# Mutating a minibinder against a Phytophthora ubiquitin-like protease domain

The binder covers a largely helical surface near the C-terminus of its target, a ubiquitin-like protease family domain from Phytophthora. Leucine, valine, isoleucine and phenylalanine side chains line this surface, with positively charged residues among them. Every complex here is a computed model, and every binding outcome is a prediction drawn from such models rather than a measurement.

Target sequence: MGHGLALLQREHRQIGIIDPIFHRFQAREDKLRHVSTGDPFNTANSFVLLALHVDNSHWCGVVFDFRQQSRSITVFDPLQAPKSKYYSMCDVLLRDLFGGMCKLMTIKKETKSRQPDVASCGVMVLMFFECYLRGIEMPRKPSPVLLRFMRLRYLLKCIP

Starting binder, 91 residues: QKPISFKIKLKIGLAFPKEMKAEGPSSSLDEAEKTIIKLIKPDNLDEKKIIQIKIDALKVMYEVVEKEKSDERDLMLALIKDQIEEYKKML

Modelled complex:
């Protein structure tokens, strides 16, 4: 996850990235300390990217968009799980760690794109971030060939 | 130069879970993947050699995608062309 995030930050100087390493800590105080590392919410940043690990096995994407005309938090569950299962888990985490921002910003969901299998969530989150930053719609159901291509593309871009 | 760091090594597993290799029409992408994975080794390589290897991998990907009969073909080709041009500027 973070290798694709580092690439996007390099290409877009106005983005902050919350390092997902905070998921490795159980104590809320430790999580809060690590989400602030590197000052991702610096006022120079128009976007902040966050990858949420939920249910011990699944990645969802979150974009904080601070632009004047669109101030929002967009959440993406690549599985589009029934009953909004993972969106609900993401909402709990967001309100726990970023509750103040959740009160000040409109929360949106990207619901028109779904991963074609059970194991594509990581690359789908990276695609979601790239599409959001570029102002492009997510593919509704990416083909396996596109997903394989995008994995290789992101891997290649992350090597220094 | 940015070496492969612990954070990058840890996060590559997220982007490329072991069970997600495609079969069939993406078999030529297996060779591009093997080339790219060699670049993640802890040993440092010359920067321009690394960039040339990335360009070579992109050219292999171009040949595979060029034969693809999908709605996504033109998008993938455009992304490959753009990336090759960026890397050529770094040589």

Each candidate is made from and compared with the baseline, the best design so far. Mutations are always in the binder.

## Candidate 1: M76→L

M76, in binder helix 5, rests against target V145, L146 and F149. Introducing M76→L sharply lowers the predicted affinity. The model cannot place this variant reliably, so its contacts are unknown. Leucine is hydrophobic too, but it is shorter and branched, and may not fit where methionine's flexible chain does.

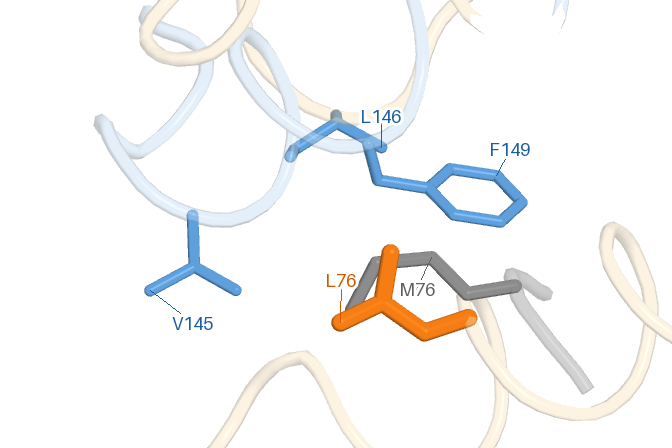
M76→L laid onto the baseline pose beside target V145, L146 and F149, with the old side chain gray, the new one orange and target residues blue. Throughout, dashed lines are the polar contacts of just the one model drawn; the text counts only contacts that most of the models share.

## Candidate 2: M76→F

An aromatic ring replaces the same methionine, next to target V145, L146 and F149. Benchmarked against the baseline, M76→F ranks lower for predicted binding. No dependable pose emerges. A rigid ring may be unable to follow the contour of this patch, which suggests that hydrophobicity alone is not enough.

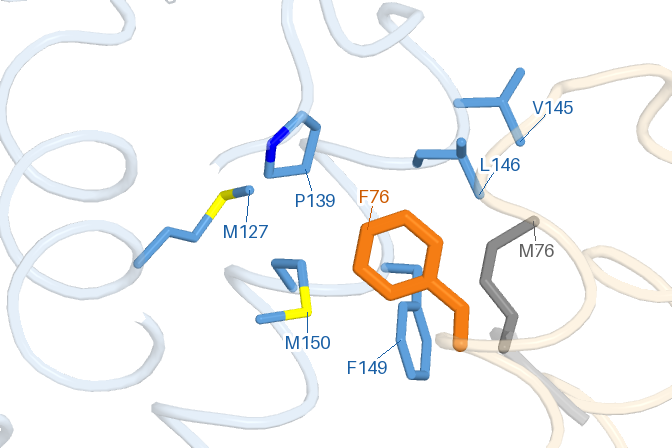
M76→F with target M127, P139, V145, L146, F149 and M150.

## Candidate 3: Q1→N/I36→L/D43→F/M61→F

Binder I36, in helix 3, lies against target L152, L155 and L156, and M61, in helix 4, meets target F149. The loop residues Q1 and D43 have no lasting target contact. One would expect this variant to bind much more weakly than the baseline. Its placement is uncertain. Reshaping two hydrophobic contacts could spoil the fit, but no single mutation can be blamed.

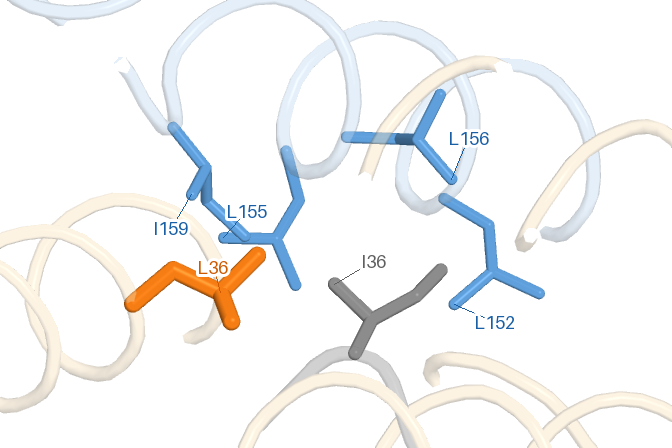
I36→L laid onto the baseline pose, with target L152, L155, L156 and I159.

## Candidate 4: D30→W

D30, in binder helix 3, forms a salt bridge with target R148. Versus the baseline, D30→W is predicted to bind about equally well, and it is not kept. W30 finds no stable partner, the pose shifts, and binder K11 loses target D19 and P20. The salt bridge from D30 seems dispensable, perhaps because binder E33 also pairs with R148.

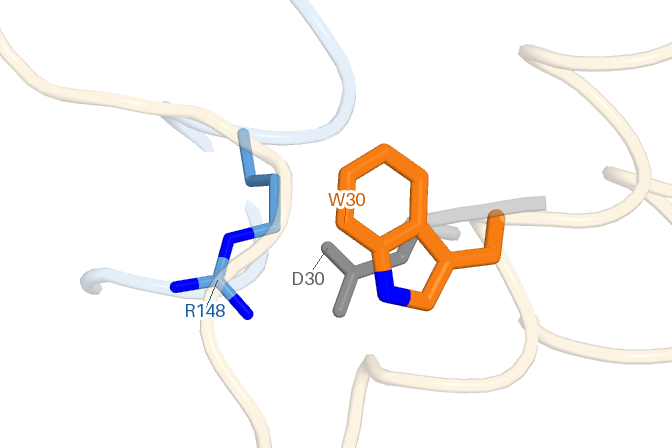
D30→W with target R148.

## Candidate 5: M76→Q

Glutamine puts an amide where binder M76 meets target V145, L146 and F149. In the modeled complex, M76→Q is an affinity-reducing change, and no trustworthy pose is found. Glutamine has roughly methionine's length and flexibility, but these nonpolar side chains offer its tip no hydrogen bonds. The site probably selects for chemistry as well as shape.

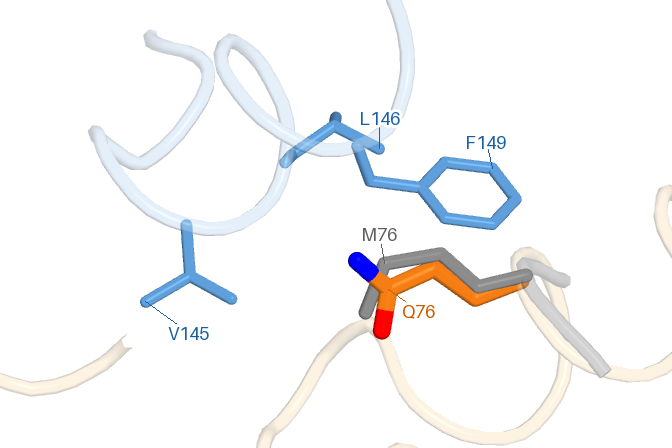
M76→Q with target V145, L146 and F149.

## Candidate 6: K11→T/L14→E/M20→A/L58→V

Binder K11, in helix 1, pairs with target D19 and leans on P20, while loop residue L14 rests on target W59. M20, in helix 2, grazes target R151, and L58, in helix 4, contacts target L156. Modeled together, these mutations appear to leave binding essentially unaffected, so the baseline stands.

In a shifted pose, E14 stays against W59 and gains a salt bridge with target R24. T11 loses its contacts, A20 still grazes R151, V58 only brushes L156, and binder Q83 loses its hydrogen bond to target K157. The gain may offset the losses, or these contacts may all matter little.

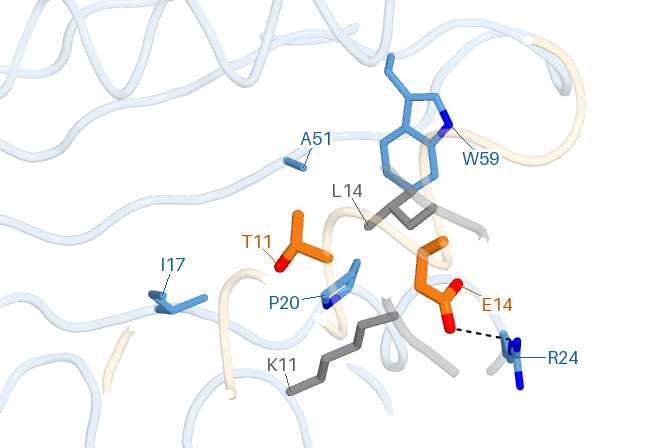
K11→T and L14→E, with the old binder laid onto the new pose, near target I17, P20, R24, A51 and W59.

## Candidate 7: K54→E

K54, in binder helix 4, lies along target L156 and I159 and hydrogen-bonds to the I159 backbone. Introducing K54→E greatly lowers the predicted affinity and leaves the pose unresolved. Lysine offers a long aliphatic stem for packing and an amine that can donate to a backbone carbonyl. Glutamate is shorter and cannot donate that bond, which plausibly explains the loss.

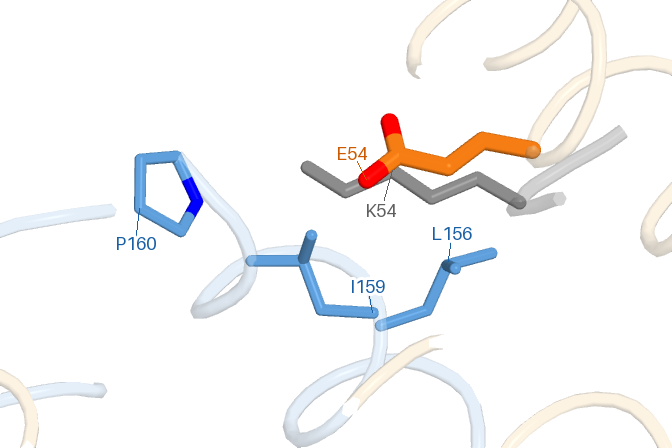
K54→E with target L156, I159 and P160.

## Candidate 8: A22→S/I36→R/L58→V/Q83→R

Binder A22, in helix 2, has no persistent contact. I36 sits on target L152, L155 and L156, L58 meets L156, and Q83, in helix 5, hydrogen-bonds to target K157. Against the baseline, this variant ranks far lower for predicted binding, and the model settles on no clear pose.

R36 would bring a charge among leucines, and R83 would face another positive residue. Both are plausible causes, though neither is isolated. L58→V is a weaker suspect, since candidate 6 tolerates it.

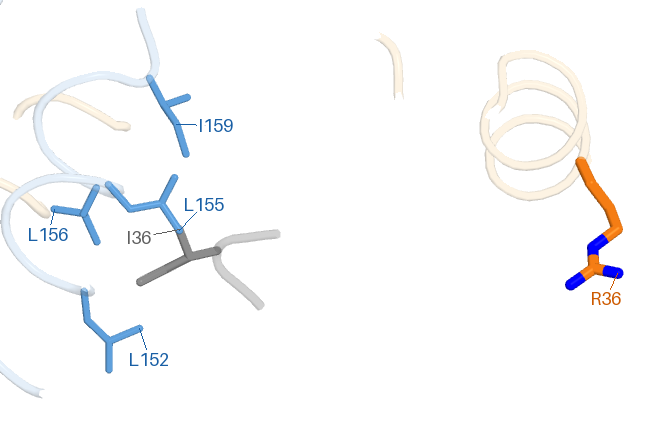
I36→R laid onto the baseline pose, with target L152, L155, L156 and I159.

## Candidate 9: K11→V/M20→W/D30→T/L39→S

Binder K11 contacts target D19 and P20, M20 grazes target R151, and D30 pairs with target R148. L39, in helix 3, rests on target I159. One would expect this variant to bind far more weakly than the baseline. It has no reliable placement. Positions 11 and 30 have accepted other substitutions, so suspicion leans toward the bulk of W20 or the lost hydrophobic contact at S39, without settling on either.

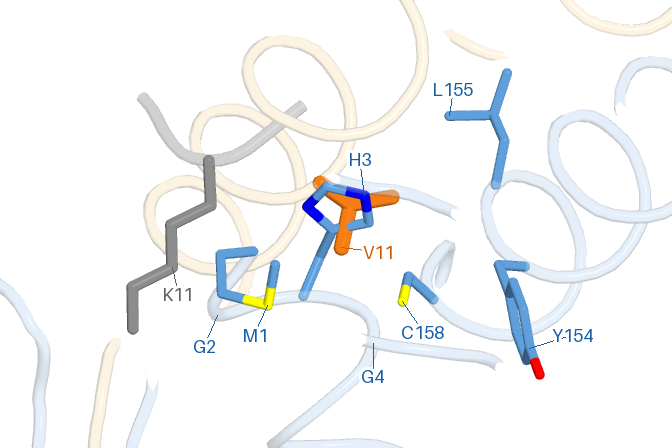
K11→V laid onto the baseline pose, with target M1, G2, H3, G4, Y154, L155 and C158.

## Candidate 10: F16→V/L29→K/D30→L/E68→M

Among the binder's loop residues, F16 has no regular partner, L29 touches target R148 and L152, and E68 touches target V145. D30 pairs with target R148. The variant is predicted to bind about as well as the baseline and is not carried forward.

M68 keeps the V145 contact, while V16, K29 and L30 make no lasting ones. The pose shifts, separating binder K11 from target D19 and P20, and binder E19 from target A119. The lost contacts appear to be peripheral.

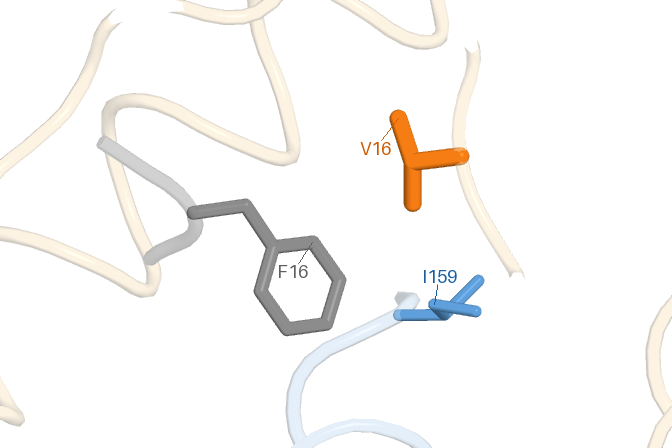
F16→V, with the old binder laid onto the new pose, near target I159.

## Candidate 11: M20→S/A22→W/K54→Y/I80→L

Binder M20 skims target R151, and A22 has no settled contact. K54 engages target L156 and I159, and I80, in helix 5, meets target F149. In the modeled complex, this combination is strongly affinity-reducing, with no credible pose. Losing the lysine at 54 would fit the result for K54→E, but the other mutations could contribute too.

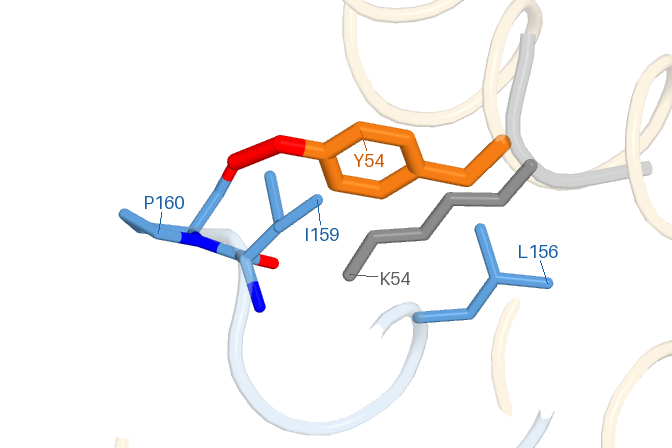
K54→Y with target L156, I159 and P160.

## Candidate 12: L79→V

L79, in binder helix 5, lies against target F149 and R153. When L79→V is modeled, it appears to impair binding. The pose is too uncertain to read contacts from. Valine has less reach than leucine and is less favorable in a helix, and either property could loosen the packing around F149.

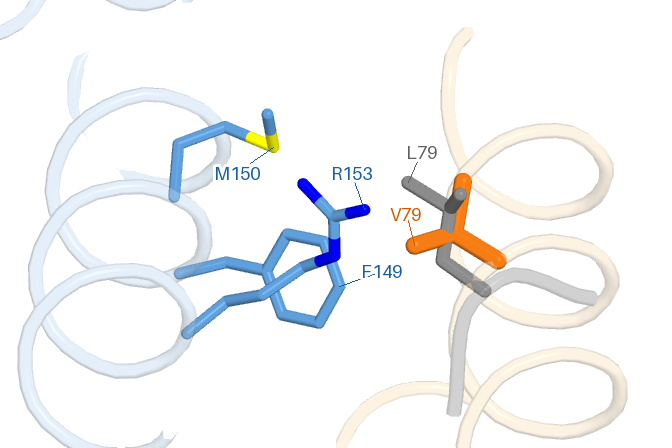
L79→V with target F149, M150 and R153.

## Candidate 13: P17→T

P17 sits in a binder loop with no sustained target contact. Introducing P17→T keeps the predicted affinity about the same, and the baseline is unchanged. T17 also stays clear of the target, yet the pose moves. Binder L29 gains target R151 and binder E33 gains target L155, while binder K11 and E19 lose their partners. The contacts at position 17 do not explain this rearrangement.

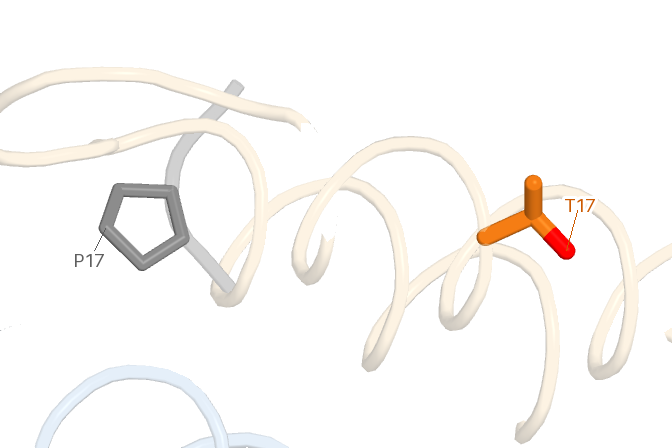
P17→T, with the old binder laid onto the new pose and no target residue close enough to draw.

## Candidate 14: M76→A

Alanine trims the side chain that meets target V145, L146 and F149 to a methyl group. Benchmarked against the baseline, M76→A ranks much lower for predicted binding, and the complex has no well-defined pose. Alanine probably leaves a gap. Taken with leucine, phenylalanine and glutamine, it suggests that the site needs length, flexibility and nonpolar character together.

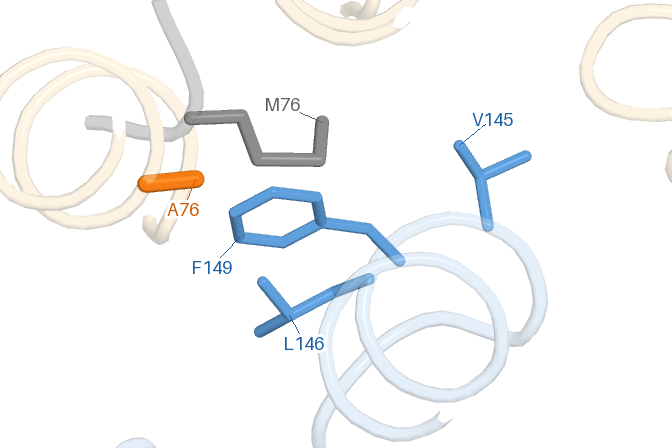
M76→A with target V145, L146 and F149.

## Candidate 15: E72→T

E72, in binder helix 5, hydrogen-bonds to both the backbone and side chain of target S143 and touches L146. One would expect E72→T to bind more weakly than the baseline. T72 keeps the L146 contact but loses both hydrogen bonds, and in the shifted pose binder E19 leaves target A119. S143 lies just before a target helix, where an exposed backbone amide suits a carboxylate. A short hydroxyl side chain is probably a poor substitute.

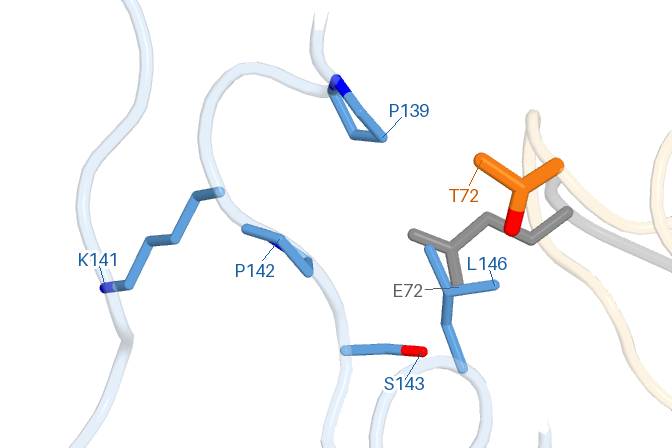
E72→T with target P139, K141, P142, S143 and L146.

## Candidate 16: L75→F

L75, in binder helix 5, makes no consistent contact with the target. Versus the baseline, L75→F is predicted to bind better, and it becomes the new baseline.

F75 nestles against target C131, I136, P139 and L146. The larger ring likely fills a hydrophobic recess that leucine leaves unused. The pose shifts, and binder K11 and E19 again lose their target contacts, further evidence that these are expendable.

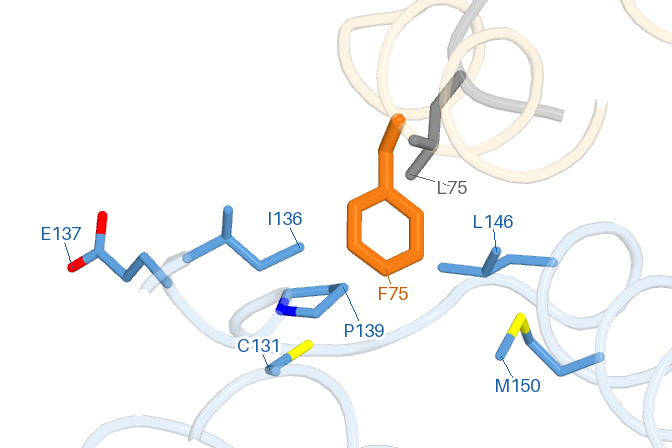
L75→F with target C131, I136, E137, P139, L146 and M150.

## Candidate 17: I37→L/I50→K/E72→D/D82→E

In the baseline, which now carries F75, binder I37 in helix 3 has no stable contact, and I50 in helix 4 grazes target I159 and P160. E72 hydrogen-bonds to target S143 and touches L146, while D82 in helix 5 forms a salt bridge with target R134. In the modeled complex, the combination is affinity-enhancing, and all four mutations are kept.

D72 preserves the S143 hydrogen bonds and the L146 contact. E82 keeps the R134 salt bridge and also reaches target L5. L37 stays off the target, and K50 only brushes P160. As the pose adjusts, binder M76 picks up target V145, and binder K54 loses a hydrogen bond to the target L156 backbone. The longer reach of E82 may help, but the gain belongs to the set as a whole.

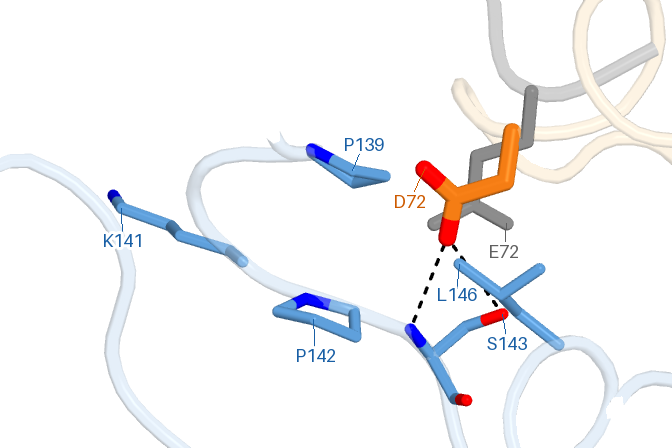
E72→D with target P139, K141, P142, S143 and L146.

## The resulting design

The best design overall is candidate 17, which carries I37→L/I50→K/E72→D/L75→F/D82→E. Its predicted binding is far better than that of the starting binder, and its interface is modeled with confidence.

Final sequence: QKPISFKIKLKIGLAFPKEMKAEGPSSSLDEAEKTILKLIKPDNLDEKKKIQIKIDALKVMYEVVEKEKSDDRDFMLALIKEQIEEYKKML

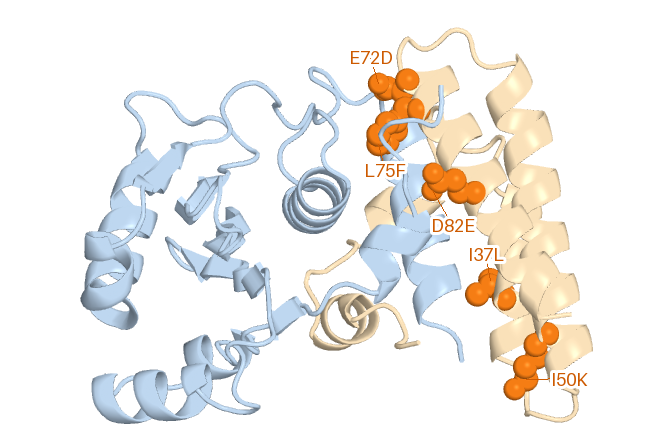
The whole final complex, with the target pale blue, the binder pale orange and the side chains that differ from the start as orange spheres.

## What this target wants from a binder

The predictions favor close hydrophobic packing from binder helix 5. They prefer methionine at 76 against target V145, L146 and F149, phenylalanine at 75 against target C131, I136, P139 and L146, and leucine at 79 against target F149, M150 and R153. Binder I36, L39, M61 and I80 extend the packing across target F149, L152, L155, L156 and I159. Keeping them looks prudent, though they are only mutated in combinations.

Around this core, the models favor a carboxylate at binder 72 for target S143 and lysine at binder 54 for target L156 and the I159 backbone. The best design also pairs binder E82 with target R134, a contact whose value is not tested alone. Binder positions 11, 17 and 30 look more forgiving, even where a salt bridge is lost.

The predictions argue against replacing M76 with a smaller, branched, aromatic or polar residue, shortening L79 to valine, reversing the charge at 54, or trading the carboxylate at 72 for threonine.